Interviewer: The target is a type II toxin-antitoxin system RelE/ParE family toxin from Bacteroidota, with this sequence: MAYRIIISPQAQVDIEDAFDFYATRSETAPSGFINDIEEAYSNLSLNPFYRVRYKDFRVLPLKRFPFILIFLIDDDTVIIKGCFHTSKNTSKYPR

The starting minibinder has this sequence: DISEEEFERRSEILRERLKDYMSEEELEKLMKIVKENPELVVELVEIIQNADPPRFVEVLKEMIQ

The predicted pose of the binder on its target:
């Protein structure tokens, strides 16, 4: 059975802010960012058991864009707690 | 693999950036977690240098509970 994905209101704002940032800078980056997000949600729905960083919290880096998702697992649900920009691979940021 | 010197440098960045947003008690809890999980300090510093502190602090406070 696949896991249900719930995006917290705060994480939704995080994702919208990142989308808006790219929308002011690039014609193609916004759709690429959303594709990374959707791919991450699909991966988490199938297998959310990524390495625990501390207690119940886990981290999943996006595939191409320099962001991480912070999430936890509650029963059969993955709760996305935040989406944060990182400086990893800074030569590609913020293109 | 993080050296002791780099760990302390990153820990100081984290503490300095967060001092206006977290109590001394909360900061001590966070530093204990980071000391027990040194790889975490690398990720947290990269985030805090780019994110708006109040937003990231909300997640940190949940993590240290």
């Amino acid at each position: 059975m696949a896991y249900r994905i719930i995006i917290s209101p705060q994480a939704q704002v995080d994702i919208e802010d990142a989308f808006d940032f790219y929308a002011t800078r690039s014609e193609t980056a916004p759709s690429g960012f959303i594709n990374d997000i959707e791919e991450a949600y699909s991966n988490l729905s199938l297998n959310p058991f990524y390495r625990v960083r501390y207690k119940d919290f886990r981290v999943l880096p996006l595939k191409r864009f320099p962001f991480i998702l912070i999430f936890l697992i509650d029963d059969d649900t993955v709760i996305i707690k935040g989406c944060f920009h990182t400086s990893k691979n800074t030569s590609k940021y913020p293109r | 693999d993080i050296s002791e010197e780099e760990f302390e440098r990153r820990s100081e960045i984290l503490r300095e950036r967060l001092k206006d947003y977290m109590s001394e008690e909360e900061l001590e809890k966070l530093m204990k977690i980071v000391k027990e999980n040194p790889e975490l300090v690398v990720e947290l510093v990269e985030i805090i240098q780019n994110a708006d502190p109040p937003r990231f602090v909300e997640v940190l406070k949940e993590m240290i509970q």

Designer: All structures and binding outcomes here are computed, with no experiment behind them.

Interviewer: The first candidate changes binder Glu43 to Asp and Phe56 to His. Is that enhancing, neutral or detrimental?

Designer: Strongly detrimental, by prediction. Glu43 forms a salt bridge with target Arg53, and Phe56 rests against target Phe84. A shorter acid and a more polar ring may serve these partners poorly, but no reliable bound structure emerges to show which matters.

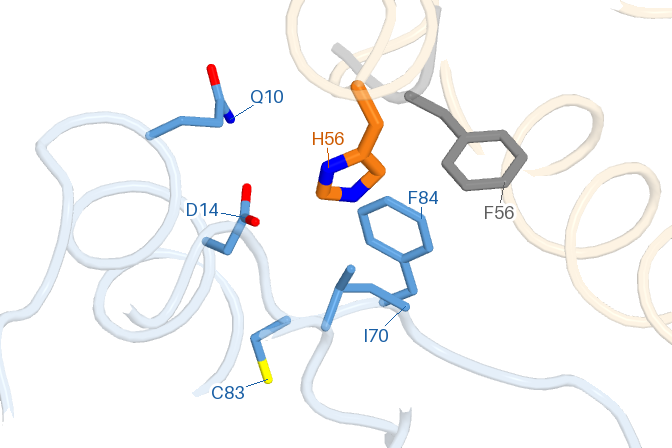
Binder Phe56 to His, with the old side chain gray, the new one orange, and target residues including Ile70 and Phe84 blue. Throughout, dashed lines are the polar contacts of just the one model drawn; only those that persist from model to model count as bonds in the text.

Interviewer: Would a candidate with Ala51 to Ile and Glu62 to Leu beat the parent sequence?

Designer: Probably not; it is predicted to fall far short. Ala51 only grazes target Phe84, while Glu62 pairs with target Lys81. Leucine cannot keep that salt bridge, though added bulk at 51 could also explain why the binder finds no convincing placement.

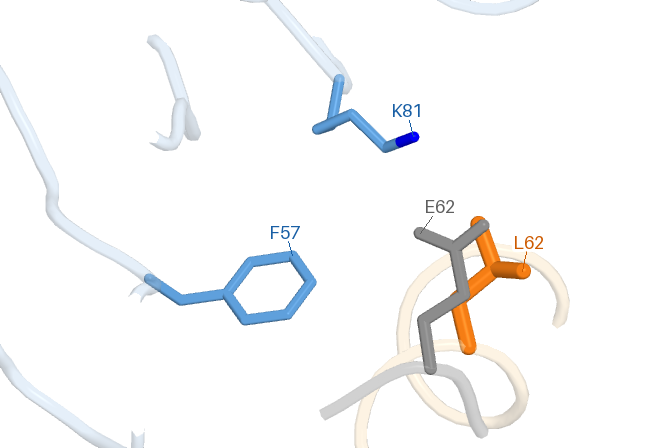
Binder Glu62 to Leu, beside target Phe57 and Lys81.

Interviewer: Suppose we change only Arg55 to Val. Is it a poorer binder?

Designer: Yes, far poorer in the prediction, with no dependable complex. Arg55 lies against target Gln10, Asp14 and Phe84, forms a salt bridge with Asp14, and hydrogen-bonds to the Lys81 backbone. Valine lacks both the reach and the charge for that job.

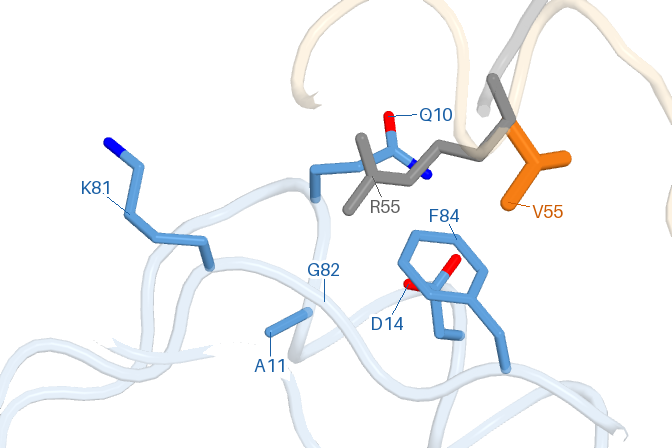
Binder Arg55 to Val, among target Gln10, Asp14, Lys81 and Phe84.

Interviewer: Assume Arg55 to Ile and Phe56 to Trp are introduced. Is binding predicted to drop?

Designer: Yes, steeply. Isoleucine cannot supply arginine's polar bonds, and tryptophan may crowd target Phe84. Without a trustworthy bound model, I cannot divide the blame.

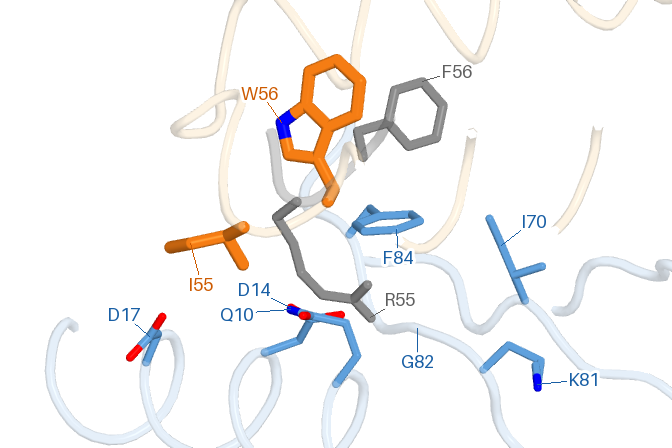
Binder Arg55 to Ile and Phe56 to Trp, near target Asp14, Ile70 and Phe84.

Interviewer: Say we engineer in Arg55 to Lys. Gain, loss or no real change?

Designer: A predicted loss, and the placement is again uncertain. Lysine keeps the positive charge, so charge alone seems insufficient. Arginine's broad guanidinium group is probably what lets it engage target Asp14 and the Lys81 backbone together. The starting design remains the parent sequence.

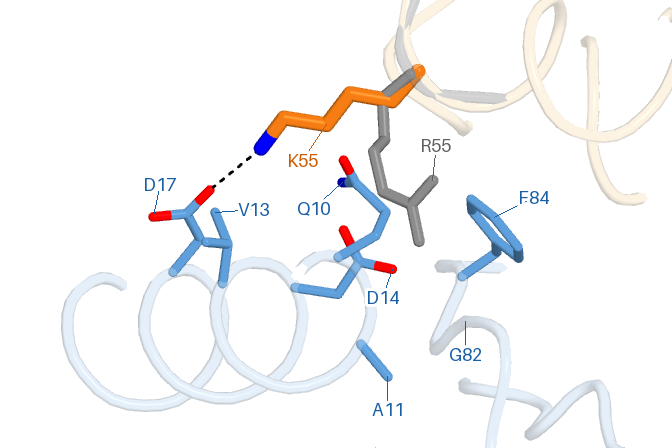
Binder Arg55 to Lys, near target Gln10, Asp14 and Phe84.

Interviewer: How would you classify the effect of Asn50 to Asp on affinity?

Designer: Enhancing, as modelled, so it becomes the parent sequence. Asn50 touches target His85; aspartate keeps that contact, adds Ser87 and hydrogen-bonds to its backbone. A carboxylate is a good acceptor, which may suit this target loop. Elsewhere, binder Glu43 switches its salt bridge from target Arg53 to Lys88.

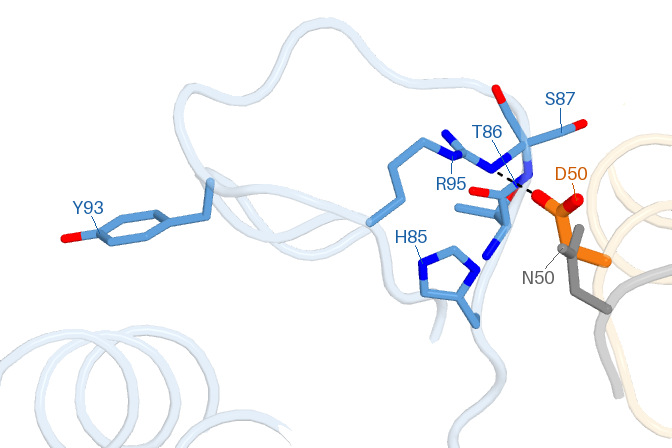
Binder Asn50 to Asp, beside target His85, Thr86 and Ser87.

Interviewer: If a candidate with Gln49 to Ser and Pro53 to Phe were built, would it beat that parent?

Designer: Most likely yes, according to the prediction, and both carry forward. Gln49, in a binder loop, hydrogen-bonds to target Ser87. With serine, the binder shifts, and residue 49 bonds to the side chain and backbone of target His85 and to the Ser87 backbone. The shorter residue may let the chains draw closer. Position 53 has no lasting target contact either way, though losing proline could help indirectly.

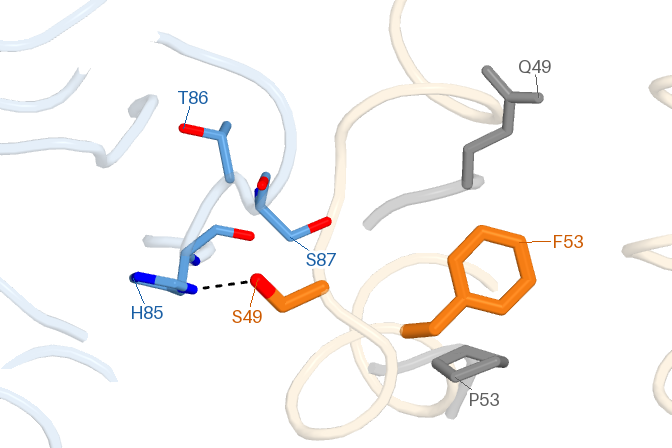
Binder Gln49 to Ser and Pro53 to Phe, with target His85, Thr86 and Ser87, and the old binder overlaid on the new pose.

Interviewer: Suppose Asn37 to Met and Ala51 to Pro are present. Does the binder get poorer?

Designer: Yes, it is expected to be much poorer. Asn37 only brushes target Arg53 and Tyr54, and Ala51 now makes no consistent contact, so contacts explain little. Proline might disturb the binder's fourth helix, but there is no credible complex to confirm that.

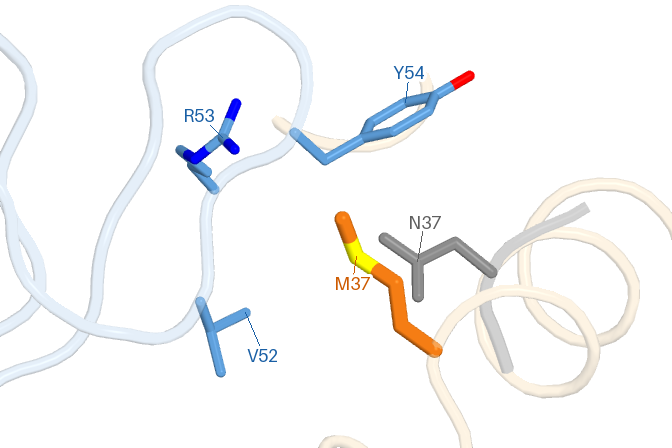
Binder Asn37 to Met, near target Val52, Arg53 and Tyr54.

Interviewer: With Arg55 to Lys and Phe56 to Gly, is binding predicted to drop?

Designer: Yes, sharply, with no settled binding position. Lysine already fares badly alone, and glycine removes the ring that lies against target Ile70 and Phe84. It may also loosen the helix.

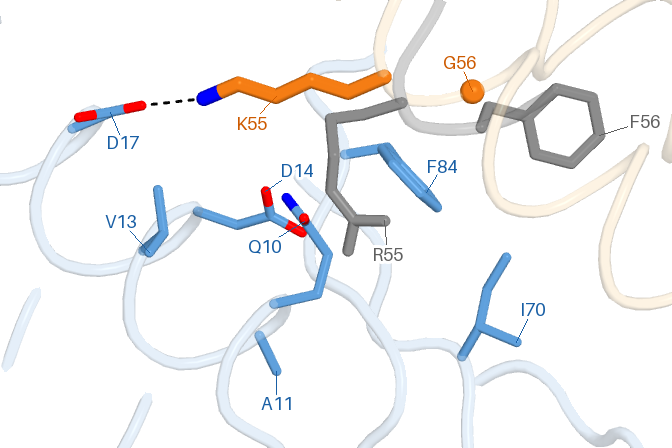
Binder Arg55 to Lys and Phe56 to Gly, near target Asp14, Ile70 and Phe84.

Interviewer: Say we combine Asn37 to Met with Ile47 to Ala. Gain, loss or neither?

Designer: A predicted gain, and both join the parent sequence. Alanine gives up isoleucine's packing against target Thr86 but keeps the backbone-to-backbone hydrogen bond with Ser87, which suggests that bulk is unnecessary here. Met37 has no persistent contact in this model, while the backbone of binder Gln65 gains a bond to target Lys55. Neither mutation can take sole credit.

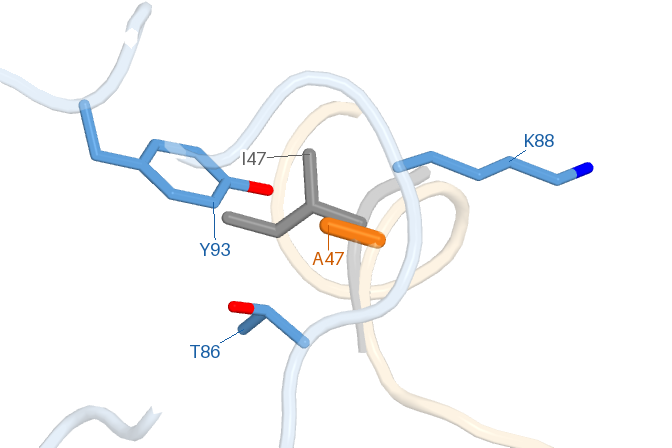
Binder Ile47 to Ala, beside target Thr86, Lys88 and Tyr93.

Interviewer: Are Ile33 to Phe and Met63 to Arg together enhancing, neutral or detrimental?

Designer: Detrimental, as computed. Phe33 extends isoleucine's contact with target Tyr54 to Lys55 and Phe57. Arg63 keeps methionine's contact with target Phe57 but trades Tyr54 for a salt bridge with Asp56. Binder Ser49 also loses a bond to the target His85 backbone. The new contacts apparently fail to repay what is disturbed.

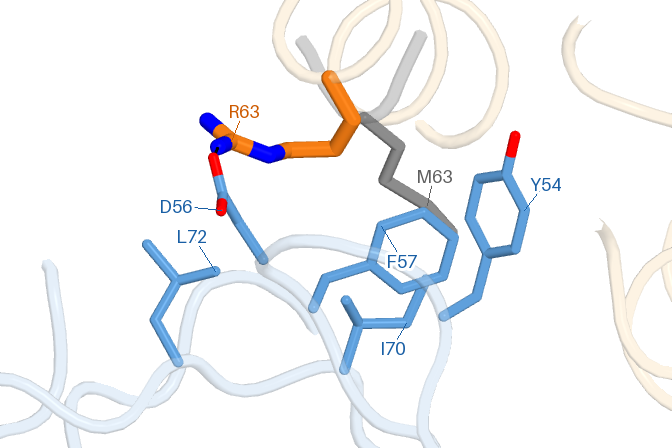
Binder Met63 to Arg, among target Tyr54, Asp56 and Phe57.

Interviewer: Would Arg55 to Val, built on the present parent sequence, beat it?

Designer: Probably not; the prediction puts it far behind, without a believable complex. Arg55 still bonds to target Asp14 and the Lys81 backbone in the parent, and the improvements elsewhere do not seem to make it dispensable.

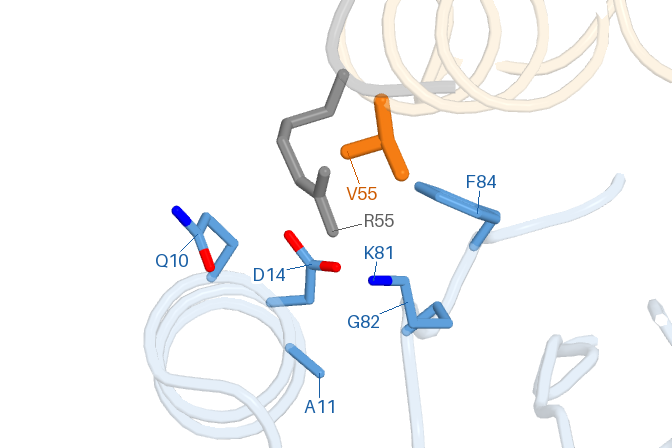
Binder Arg55 to Val, overlaid on the earlier design's pose, near target Asp14, Lys81 and Phe84.

Interviewer: Suppose the candidate carries Glu46 to Arg and Ile48 to Met. Is it a poorer binder?

Designer: Yes, far poorer as modelled. Position 46 only skims the target with either residue. Ile48 sits against target Ile68 and Phe84, whereas methionine finds no stable contact, and neighboring Ser49 loses hydrogen bonds to target His85. Branched isoleucine may hold this loop in place, although the charge reversal could contribute too.

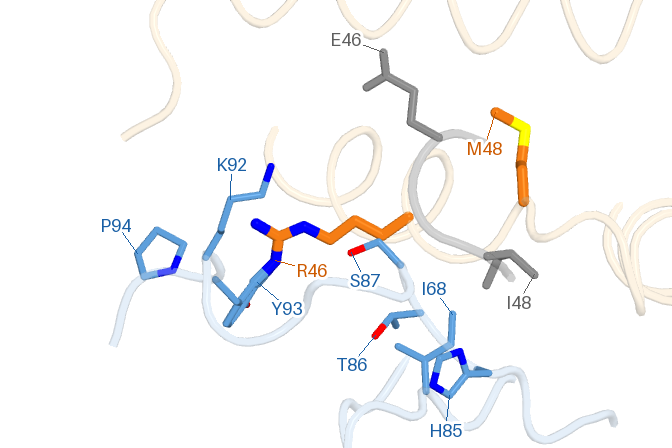
Binder Ile48 to Met and Glu46 to Arg, near target Ile68, His85, Ser87 and Tyr93.

Interviewer: Assume Ala47 to Leu is introduced. Does predicted binding drop?

Designer: Yes, it drops. Leucine keeps the backbone bond with target Ser87 and adds packing against Thr86 and Tyr93, so the contacts do not explain the loss. Together with the earlier move away from isoleucine, it suggests that a small residue fits better.

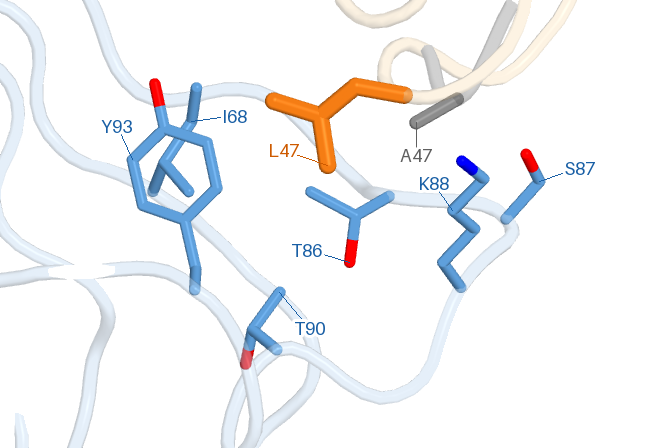
Binder Ala47 to Leu, beside target Thr86, Ser87 and Tyr93.

Interviewer: Say we put in Ile13 to Arg and Asp52 to Ser. Gain, loss or no real change?

Designer: A computed gain, and both are kept. Like aspartate, Ser52 touches target Phe84 and bonds to the His85 backbone, but it also nestles against His85, perhaps because it is smaller. Binder Glu43 gains a salt bridge with target Arg51, and binder Leu44 meets target Val59. Position 13 has no regular target contact, so any contribution is probably indirect.

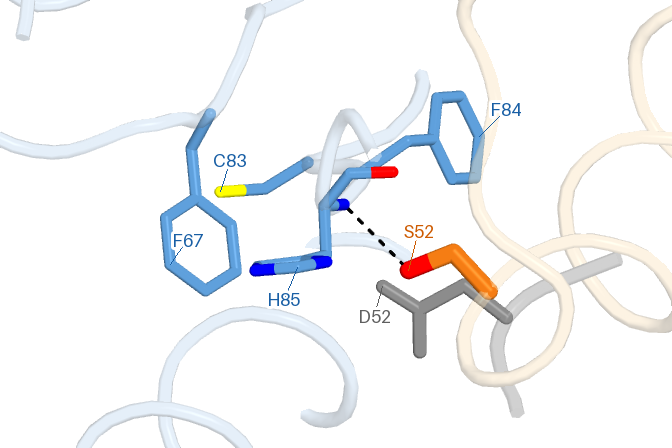
Binder Asp52 to Ser, beside target Cys83, Phe84 and His85.

Interviewer: How do you classify Ala47 to Arg with Ser49 to Val?

Designer: Strongly detrimental in the prediction. Both positions keep their backbone bonds, but valine has no hydroxyl to replace serine's side-chain bonds to target His85. Binder Glu43 also parts from target Arg51. The missing hydroxyl is a plausible cause, as is renewed bulk at 47.

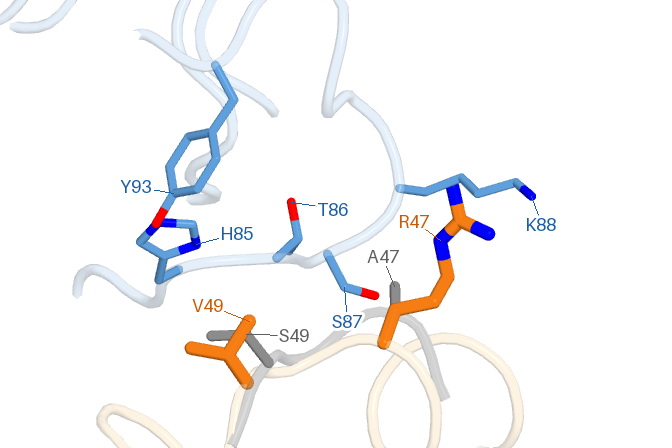
Binder Ser49 to Val and Ala47 to Arg, near target His85, Thr86 and Ser87.

Interviewer: Would Leu40 to Ile with Ser52 to Asn outdo the parent sequence?

Designer: Probably not; it is expected to trail by a wide margin. Ile40 settles against target Arg53, which leucine only grazes. Asn52 stays on target Phe84 but bonds to the backbone of Cys83 instead of His85, and the salt bridge to target Arg51 disappears. Leaving His85 may be costly, since both aspartate and serine bond there, but that change is not isolated.

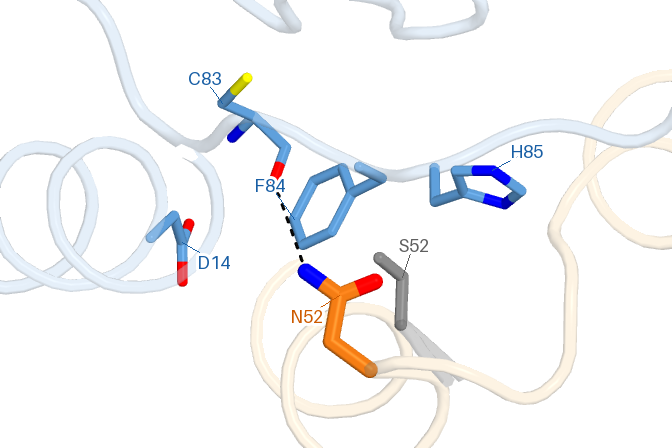
Binder Ser52 to Asn, near target Cys83, Phe84 and His85.

Interviewer: Suppose Leu14 to Met is present. Is the binder poorer?

Designer: Yes, by prediction. Neither residue, in the binder's first helix, holds a target contact. Binder Glu43 loses target Arg51 and binder Glu62 loses target Phe57, perhaps through altered packing within the binder, but direct contacts offer no explanation.

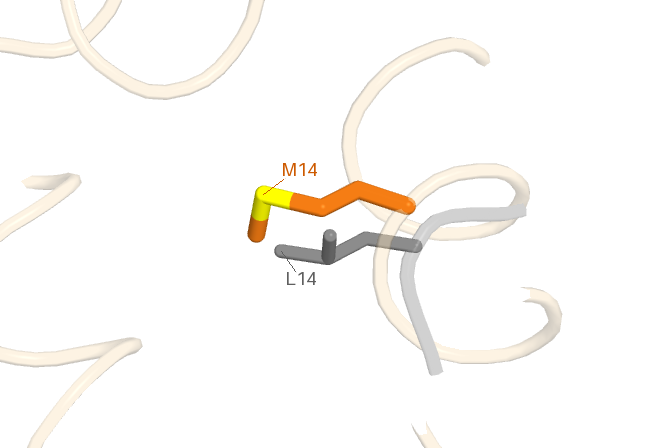
Binder Leu14 to Met, with no target residue close enough to draw.

Interviewer: Which design comes out best overall?

Designer: The one carrying Ile13 to Arg, Asn37 to Met, Ile47 to Ala, Gln49 to Ser, Asn50 to Asp, Asp52 to Ser and Pro53 to Phe. It is predicted to bind far better than the start, with a confidently modelled interface. Its sequence is: DISEEEFERRSERLRERLKDYMSEEELEKLMKIVKEMPELVVELVEAISDASFPRFVEVLKEMIQ

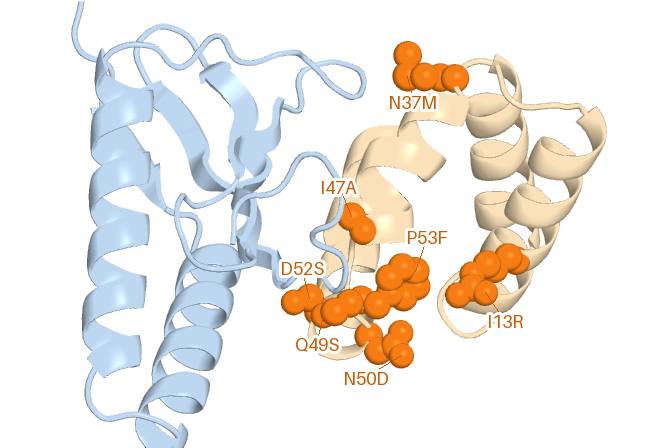
The final complex, with the target pale blue, the binder pale orange, and side chains that differ from the start as orange spheres.

Interviewer: What does this target want from a binder?

Designer: The predictions favor arginine at binder position 55, reaching target Asp14 and the Lys81 backbone. Nearby they favor hydrophobic side chains, with binder Ile48, Phe56 and Val59 covering the patch formed by target Ile68, Ile70 and Phe84. Along target His85 to Ser87, they favor small residues and close hydrogen bonding: binder Ala47 through its backbone, and Ser49 and Ser52 with their hydroxyls. Aspartate at 50 helps when introduced, though it is not among the final contacts.

Around this core, binder Ile33, Met37 and Met63 meet target Tyr54, while binder Glu43 and Glu62 pair with target Arg51 and Lys81, respectively. The predictions argue against replacing Arg55, even with lysine, and against enlarging Ala47. With less certainty, because those mutations come in pairs, they also discourage disturbing Ile48, Phe56 or the two serines that bond to target His85.